# Residue replacements in a minibinder against a Cytophagales RNA polymerase

The starting design was a 65-residue, three-helix minibinder set against RNA polymerase from Cytophagales, of which the target sequence may represent one domain.

Target: MSFELTDLITYTNKLIDEKSEEVIINEAKKNPQKFEPIYKKYYKPLFRMVISKTRDPDITADILSGVFCKALHKLPSFECRGKSIYFWLYRIAVNECMQYFRKTGKVRHVEIENASGLFDEISVFSDEQNIRLKKSLEKLSEKELQIIELRFFDGLKFQEIAEVISKNEGSCKMRLYRALEKLKKLMGS

Starting design: MEYSEEEKRERKKEIFKTLFQRLVFKIMNGVDVKEALEKFDELLDVFKEGPPEALEEALKKFFSR

Predicted starting complex, target first:
Amino acid sequence: MSFELTDLITYTNKLIDEKSEEVIINEAKKNPQKFEPIYKKYYKPLFRMVISKTRDPDITADILSGVFCKALHKLPSFECRGKSIYFWLYRIAVNECMQYFRKTGKVRHVEIENASGLFDEISVFSDEQNIRLKKSLEKLSEKELQIIELRFFDGLKFQEIAEVISKNEGSCKMRLYRALEKLKKLMGS
Amino acid sequence: MEYSEEEKRERKKEIFKTLFQRLVFKIMNGVDVKEALEKFDELLDVFKEGPPEALEEALKKFFSR
């Protein structure tokens, strides 16, 4: 199969999926039971994001129940046009995680380690250096850590980050720059 | 080179973590933060949009320096 034909099939499938999701969302605004396909599609990615911070499946499930409950309450105000339902849900999940850590007083965990066995020649930090990096990341403010996590751990483009935190791309880039400058200071002390 | 969408996301996340560690290492060793971020942005586009062959090529370029 030629490269051009494969691209066309992929592009067409993308368009079909986007239209189907918008219809489902609009129906769910009137009938919450119609939300089930969105829940099924995004539960697992959101669970992975939340459990990376809580390290506890039961706490994660409780947080996600709250996420989807709030999502259903707020769904009538969600504007589908030009906006991603996933990153909107992601924003709710980020906020629920922040509230959990504020309420419990627990330290937010950052999982950082070399990609062992994946790219052996790219590993640059010793175990000791990774421990130091983890501790330095945990000393960042909520907003500083958030932008680093969204960009580097979740792999979001700045356009997507802007949607998640409701800022423009320039603000997101500047916030990341300042967070990295602070991280540099913390690693140097 | 056929990966599920789930496998692509997980592989890219691990790559991003490794690149983040490399970015921090370069910054600690005197590379300007803005310069380092610009190079990482170039790599992100390749990782997010490109096939695995483009990913391997981008990694070679990034770590050749």

Helix 1 placed F20 among target L133, L137, I148, F152, F153 and L183. Helix 2 lay against target Y177 and L180 and paired D41 with target R151, while helix 3 reached target F119 and I122.

All structures and effects here were predicted, and none was measured. Each mutant was made from the best design so far, the baseline, and displaced it only if predicted to bind better.

## 1. F40R and F63V

Binder F40 rested on target F152, and F63 on target I122. The double change was predicted to hurt binding. V63 still met I122, but R40 had no stable partner, suggesting a cost from lost aromatic packing.

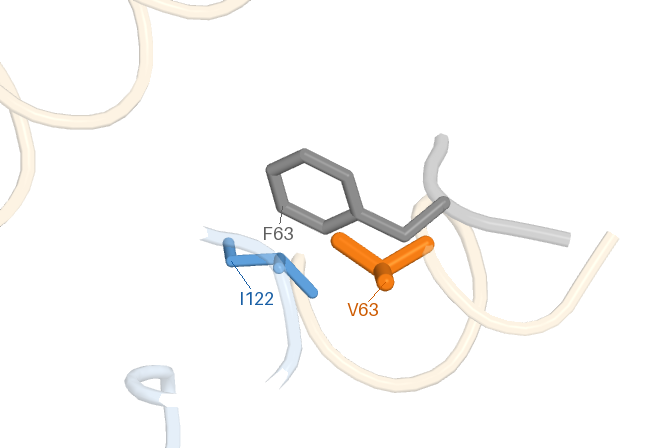
F63V is shown beside target I122, with the old side chain gray, the new one orange and the target residue blue. Here and below, any dashes link polar atoms that lie close in one sampled model; some don't hold up in repeat predictions, and the text doesn't count them.

## 2. R9Y

Binder R9 made no lasting target contact. R9Y yielded a binder expected to grip about as firmly as the baseline. The tyrosine only grazed target D154, probably too lightly to matter.

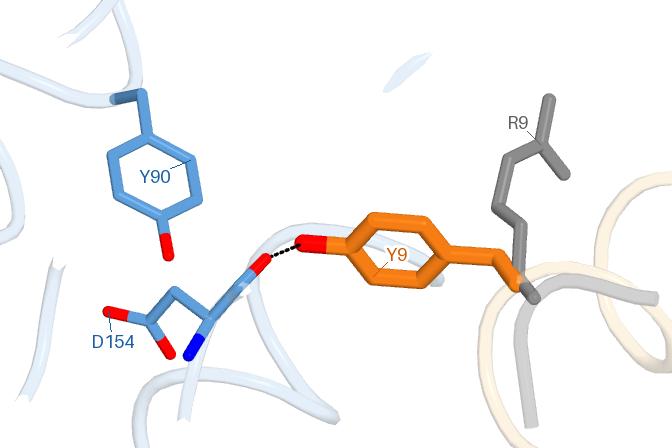
R9Y is shown with target Y90 and D154.

## 3. F20I

Binder F20 occupied the hydrophobic pocket around target L133 and F152. The predicted effect of F20I on affinity was strongly detrimental. No reliable pose emerged, perhaps because the smaller, branched isoleucine could not fill the ring's space.

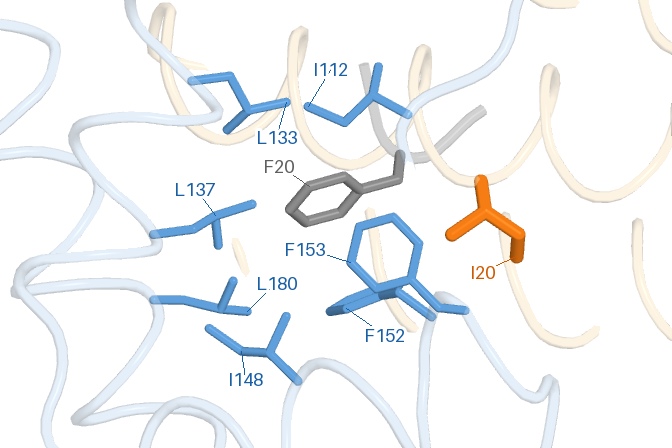
F20I is shown with target L133, L137, I148, F152 and F153.

## 4. F16S, L23I, V24H and M28Q

Binder F16 touched target G155, L23 touched target F152, and V24 and M28 shared target M187. The computed effect on binding was highly unfavorable. The mutant could not be placed with confidence; added polarity on a hydrophobic face was a plausible cause, although no replacement was isolated.

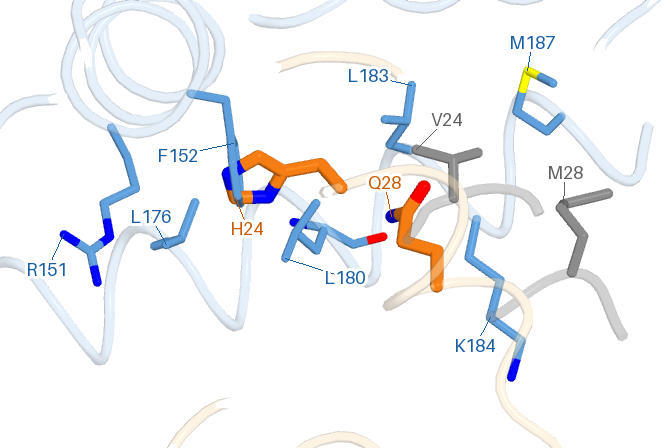
V24H and M28Q, laid onto the earlier design's pose, are shown with target L180, L183, K184 and M187.

## 5. K13H, E14L, I27E and L59I

Binder K13 brushed target F153 and D154, and E14 brushed target A115; I27 and L59 met target K184 and F119, respectively. These changes were predicted to weaken binding. L14 and I59 gained hydrophobic contacts and E27 kept K184, but binder V24 lost target M187 and V33 lost target E181. Such losses may have outweighed the gains.

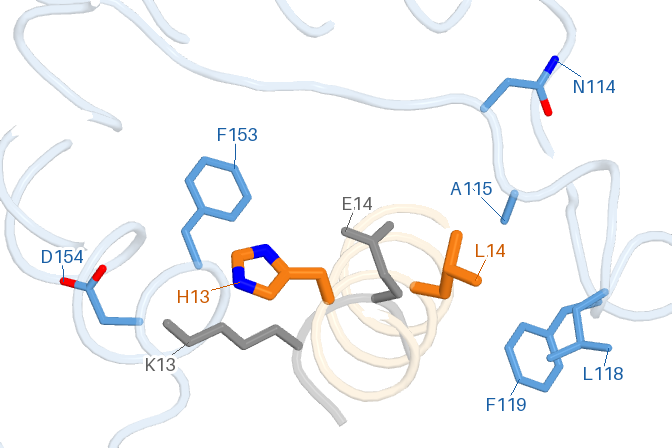
E14L and K13H are shown with target A115, L118, F119, F153 and D154.

## 6. R9Y and F25D

Binder R9 lacked a stable partner, while F25 lay against target F125. The pair yielded a binder predicted to grip more firmly, which became the baseline. Y9 now leaned on target R48, D25 retained F125, and binder E56 reached target F119. Since R9Y alone had been neutral, F25D probably contributed, though the contacts did not explain how.

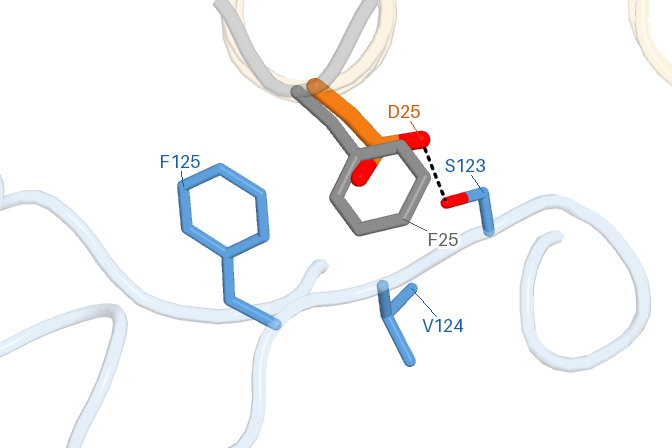
F25D is shown with target S123, V124 and F125.

## 7. I27E, F40Q, L44V and K60W

In this baseline, binder I27 grazed target L180 and K184, F40 had no persistent contact, L44 met target R151, and K60 hydrogen-bonded to the target L118 backbone. The modelled effect on affinity was severely detrimental. Q40 and V44 found new partners, but W60 lacked the backbone bond, binder E6 lost its salt bridge to target R48, and Q21 lost its bond to target E113. These polar losses may have been responsible.

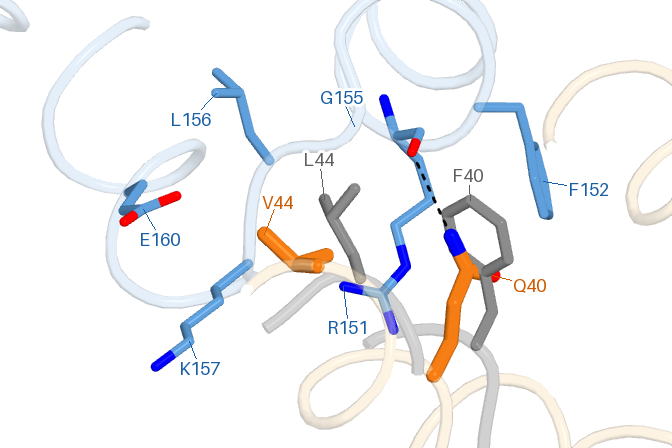
L44V and F40Q are shown with target R151, F152 and G155–K157, the old binder laid onto the new pose.

## 8. K17R and D41N

Binder K17 lightly touched target E111, I112, F152 and F153; D41 formed a salt bridge with target R151. The predicted effect on binding was essentially null. R17 paired with E111 and N41 hydrogen-bonded to R151, so one salt bridge may have compensated for the other.

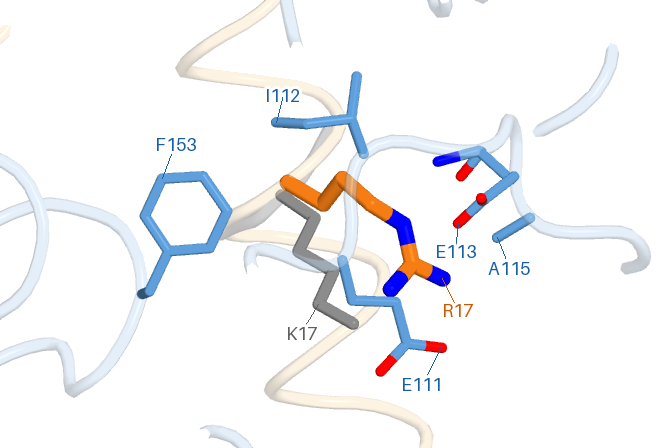
K17R is shown with target E111, I112, E113 and F153.

## 9. F16L, K17R, V33I and L44F

Binder F16 contacted target F152 and G155, K17 made glancing contacts, V33 met target Y177, L180 and E181, and L44 met target R151. The combined change was predicted to help binding, and all four replacements were carried forward. L16 lay on target F152 and F153, R17 paired with target E113, I33 kept the same partners, and F44 extended across target G155–K157. Broader packing may have helped, but no single replacement could be credited.

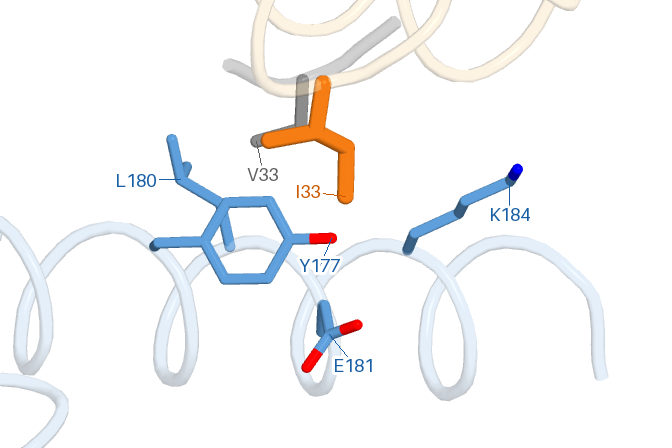
V33I is shown with target Y177, L180, E181 and K184.

## 10. E14Q and I33E

Binder E14 rested on target A115, and I33 on target Y177, L180 and E181. The resulting binder was expected to grip less firmly than the baseline. Q14 kept A115, whereas E33 exchanged its packing for a salt bridge to target K184, apparently a poor trade on this partly nonpolar surface.

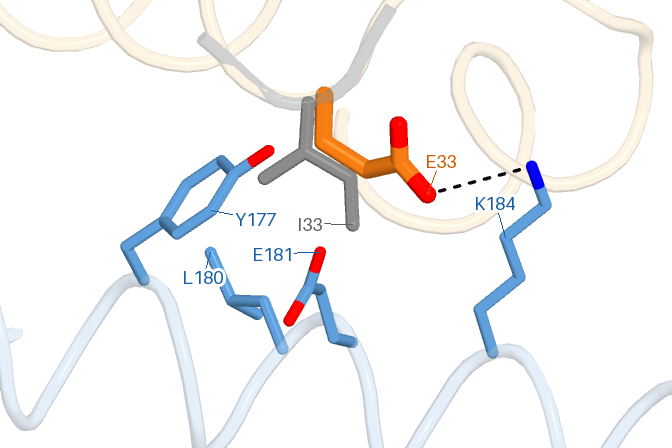
I33E is shown with target Y177, L180, E181 and K184.

## 11. E6Q, L16Y, F20V and F63S

Binder E6 paired with target K44 and R48, L16 met target F152 and F153, F20 filled its pocket, and F63 met target I122. The computed effect on affinity was strongly detrimental. The pose shifted, Q6 and S63 disengaged, and V20 retained only F152, although Y16 bonded to the target R151 backbone. As with F20I, an underfilled pocket probably contributed.

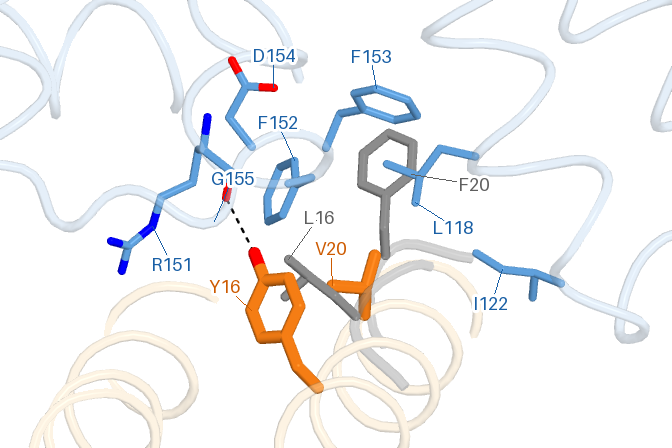
F20V and L16Y are shown with target R151, F152, F153 and G155.

## 12. K13T and R17Y

Binder K13 had no consistent partner, while R17 formed a salt bridge with target E113. The predicted effect on binding was unfavorable. T13 skimmed target F153, and Y17 settled on target I112 and F153. Losing both the salt bridge and binder Q21's hydrogen bond to E113 was a possible cause.

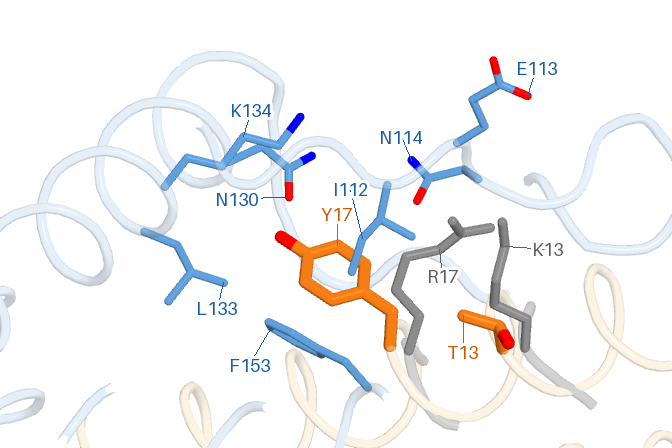
R17Y and K13T are shown with target I112, E113 and F153.

## 13. T18Q, Q21L, M28L and D45E

Binder T18 touched target L118, Q21 hydrogen-bonded to target E113 and N130, M28 met target K184 and M187, and D45 was unengaged. The change was predicted to be neutral for binding. Q18 reached target S123, L21 met target F125, L28 kept M187, and E45 stayed free. New contacts from binder E14 may have offset the lost hydrogen bonds.

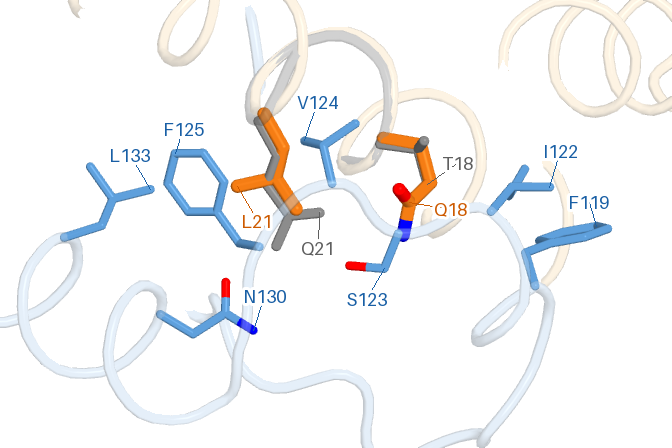
Q21L and T18Q are shown with target S123, F125 and N130.

## 14. K34P and D41N

Binder K34 lay against target Y177, and D41 paired with target R151. The mutant was modelled to hold the target about as firmly as the baseline. P34 kept Y177 and N41 hydrogen-bonded to R151, suggesting that a neutral polar partner could suffice there.

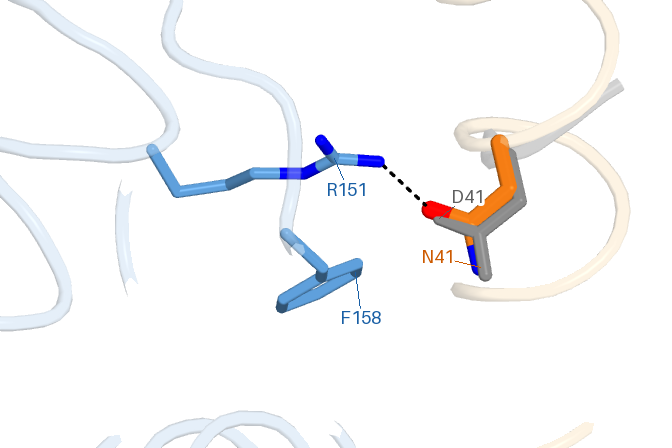
D41N is shown with target R151 and F158.

## 15. Y9R and R11K

Binder Y9 leaned on target R48, and R11 grazed target L118. No appreciable effect on affinity was predicted. R9 stayed against R48 despite their like charges, and K11 settled on L118, so the tyrosine appeared dispensable.

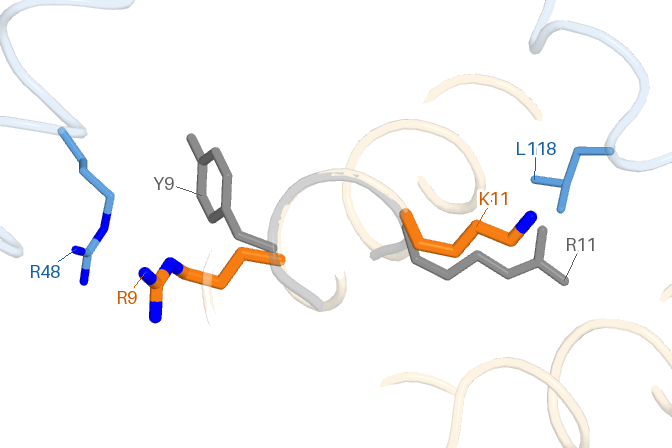
Y9R and R11K are shown with target R48 and L118.

## 16. L19G

Binder L19 made no sustained target contact. The computed effect of L19G on binding was favorable, and it joined the baseline. G19 was also unengaged, but binder V24 and F47 gained packing against target M187 and G155, respectively, and K48 paired with target E160. Removing the side chain may have let the helices resettle.

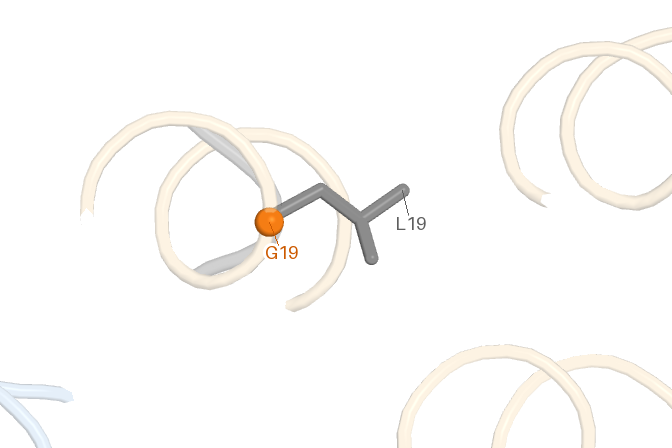
L19G is shown with no target residue near enough to draw.

## 17. Q21L

Binder Q21 hydrogen-bonded to target N130. The Q21L change was predicted to hurt binding. L21 contacted target N114, V124 and F125, but the bond vanished, and binder F20 and V24 both lost target L133. Glutamine may have helped seat helix 1; in mutant 13, the accompanying replacements or different baseline could have masked its loss.

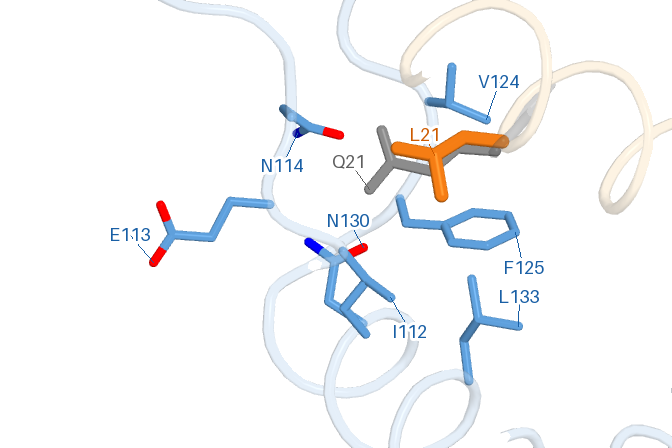
Q21L is shown with target N114, V124, F125, N130 and L133.

## Final design and target preferences

The best design was mutant 16, carrying R9Y, F16L, K17R, L19G, F25D, V33I and L44F. It was predicted to bind far better than the start, with a confidently modelled interface.

Final design: MEYSEEEKYERKKEILRTGFQRLVDKIMNGVDIKEALEKFDELFDVFKEGPPEALEEALKKFFSR

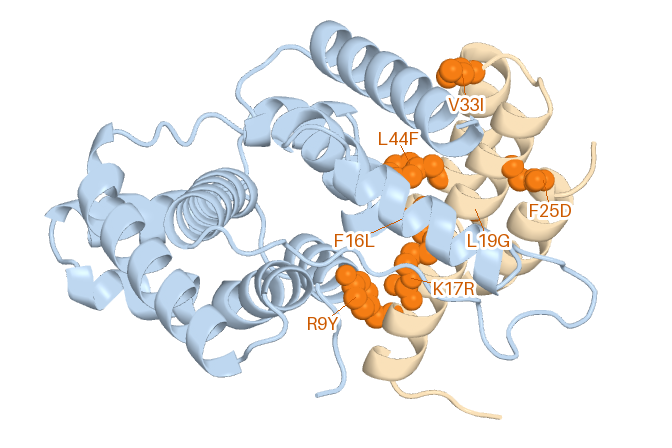
The final complex is shown with the target pale blue, the binder pale orange and side chains differing from the start as orange spheres.

The predictions favored a hydrophobic center built on binder F20, supported by nonpolar residues at 16, 23, 24 and 28. They also favored an aliphatic residue at 33 against target Y177 and L180, and the best design had aromatics at 40, 44 and 63 against target F152, the G155–K157 loop and I122, respectively. Of these positions, only 20 was changed alone.

Around that center, the models preferred polar partners: binder Q21 for target N130, and aspartate or asparagine at 41 for target R151. Glycine at 19 and probably aspartate at 25 helped for less evident reasons. Above all, the predictions argued against shrinking F20; they also disfavored making its hydrophobic neighbors polar, charging position 33 or 40, and giving up Q21's hydrogen bond for packing alone.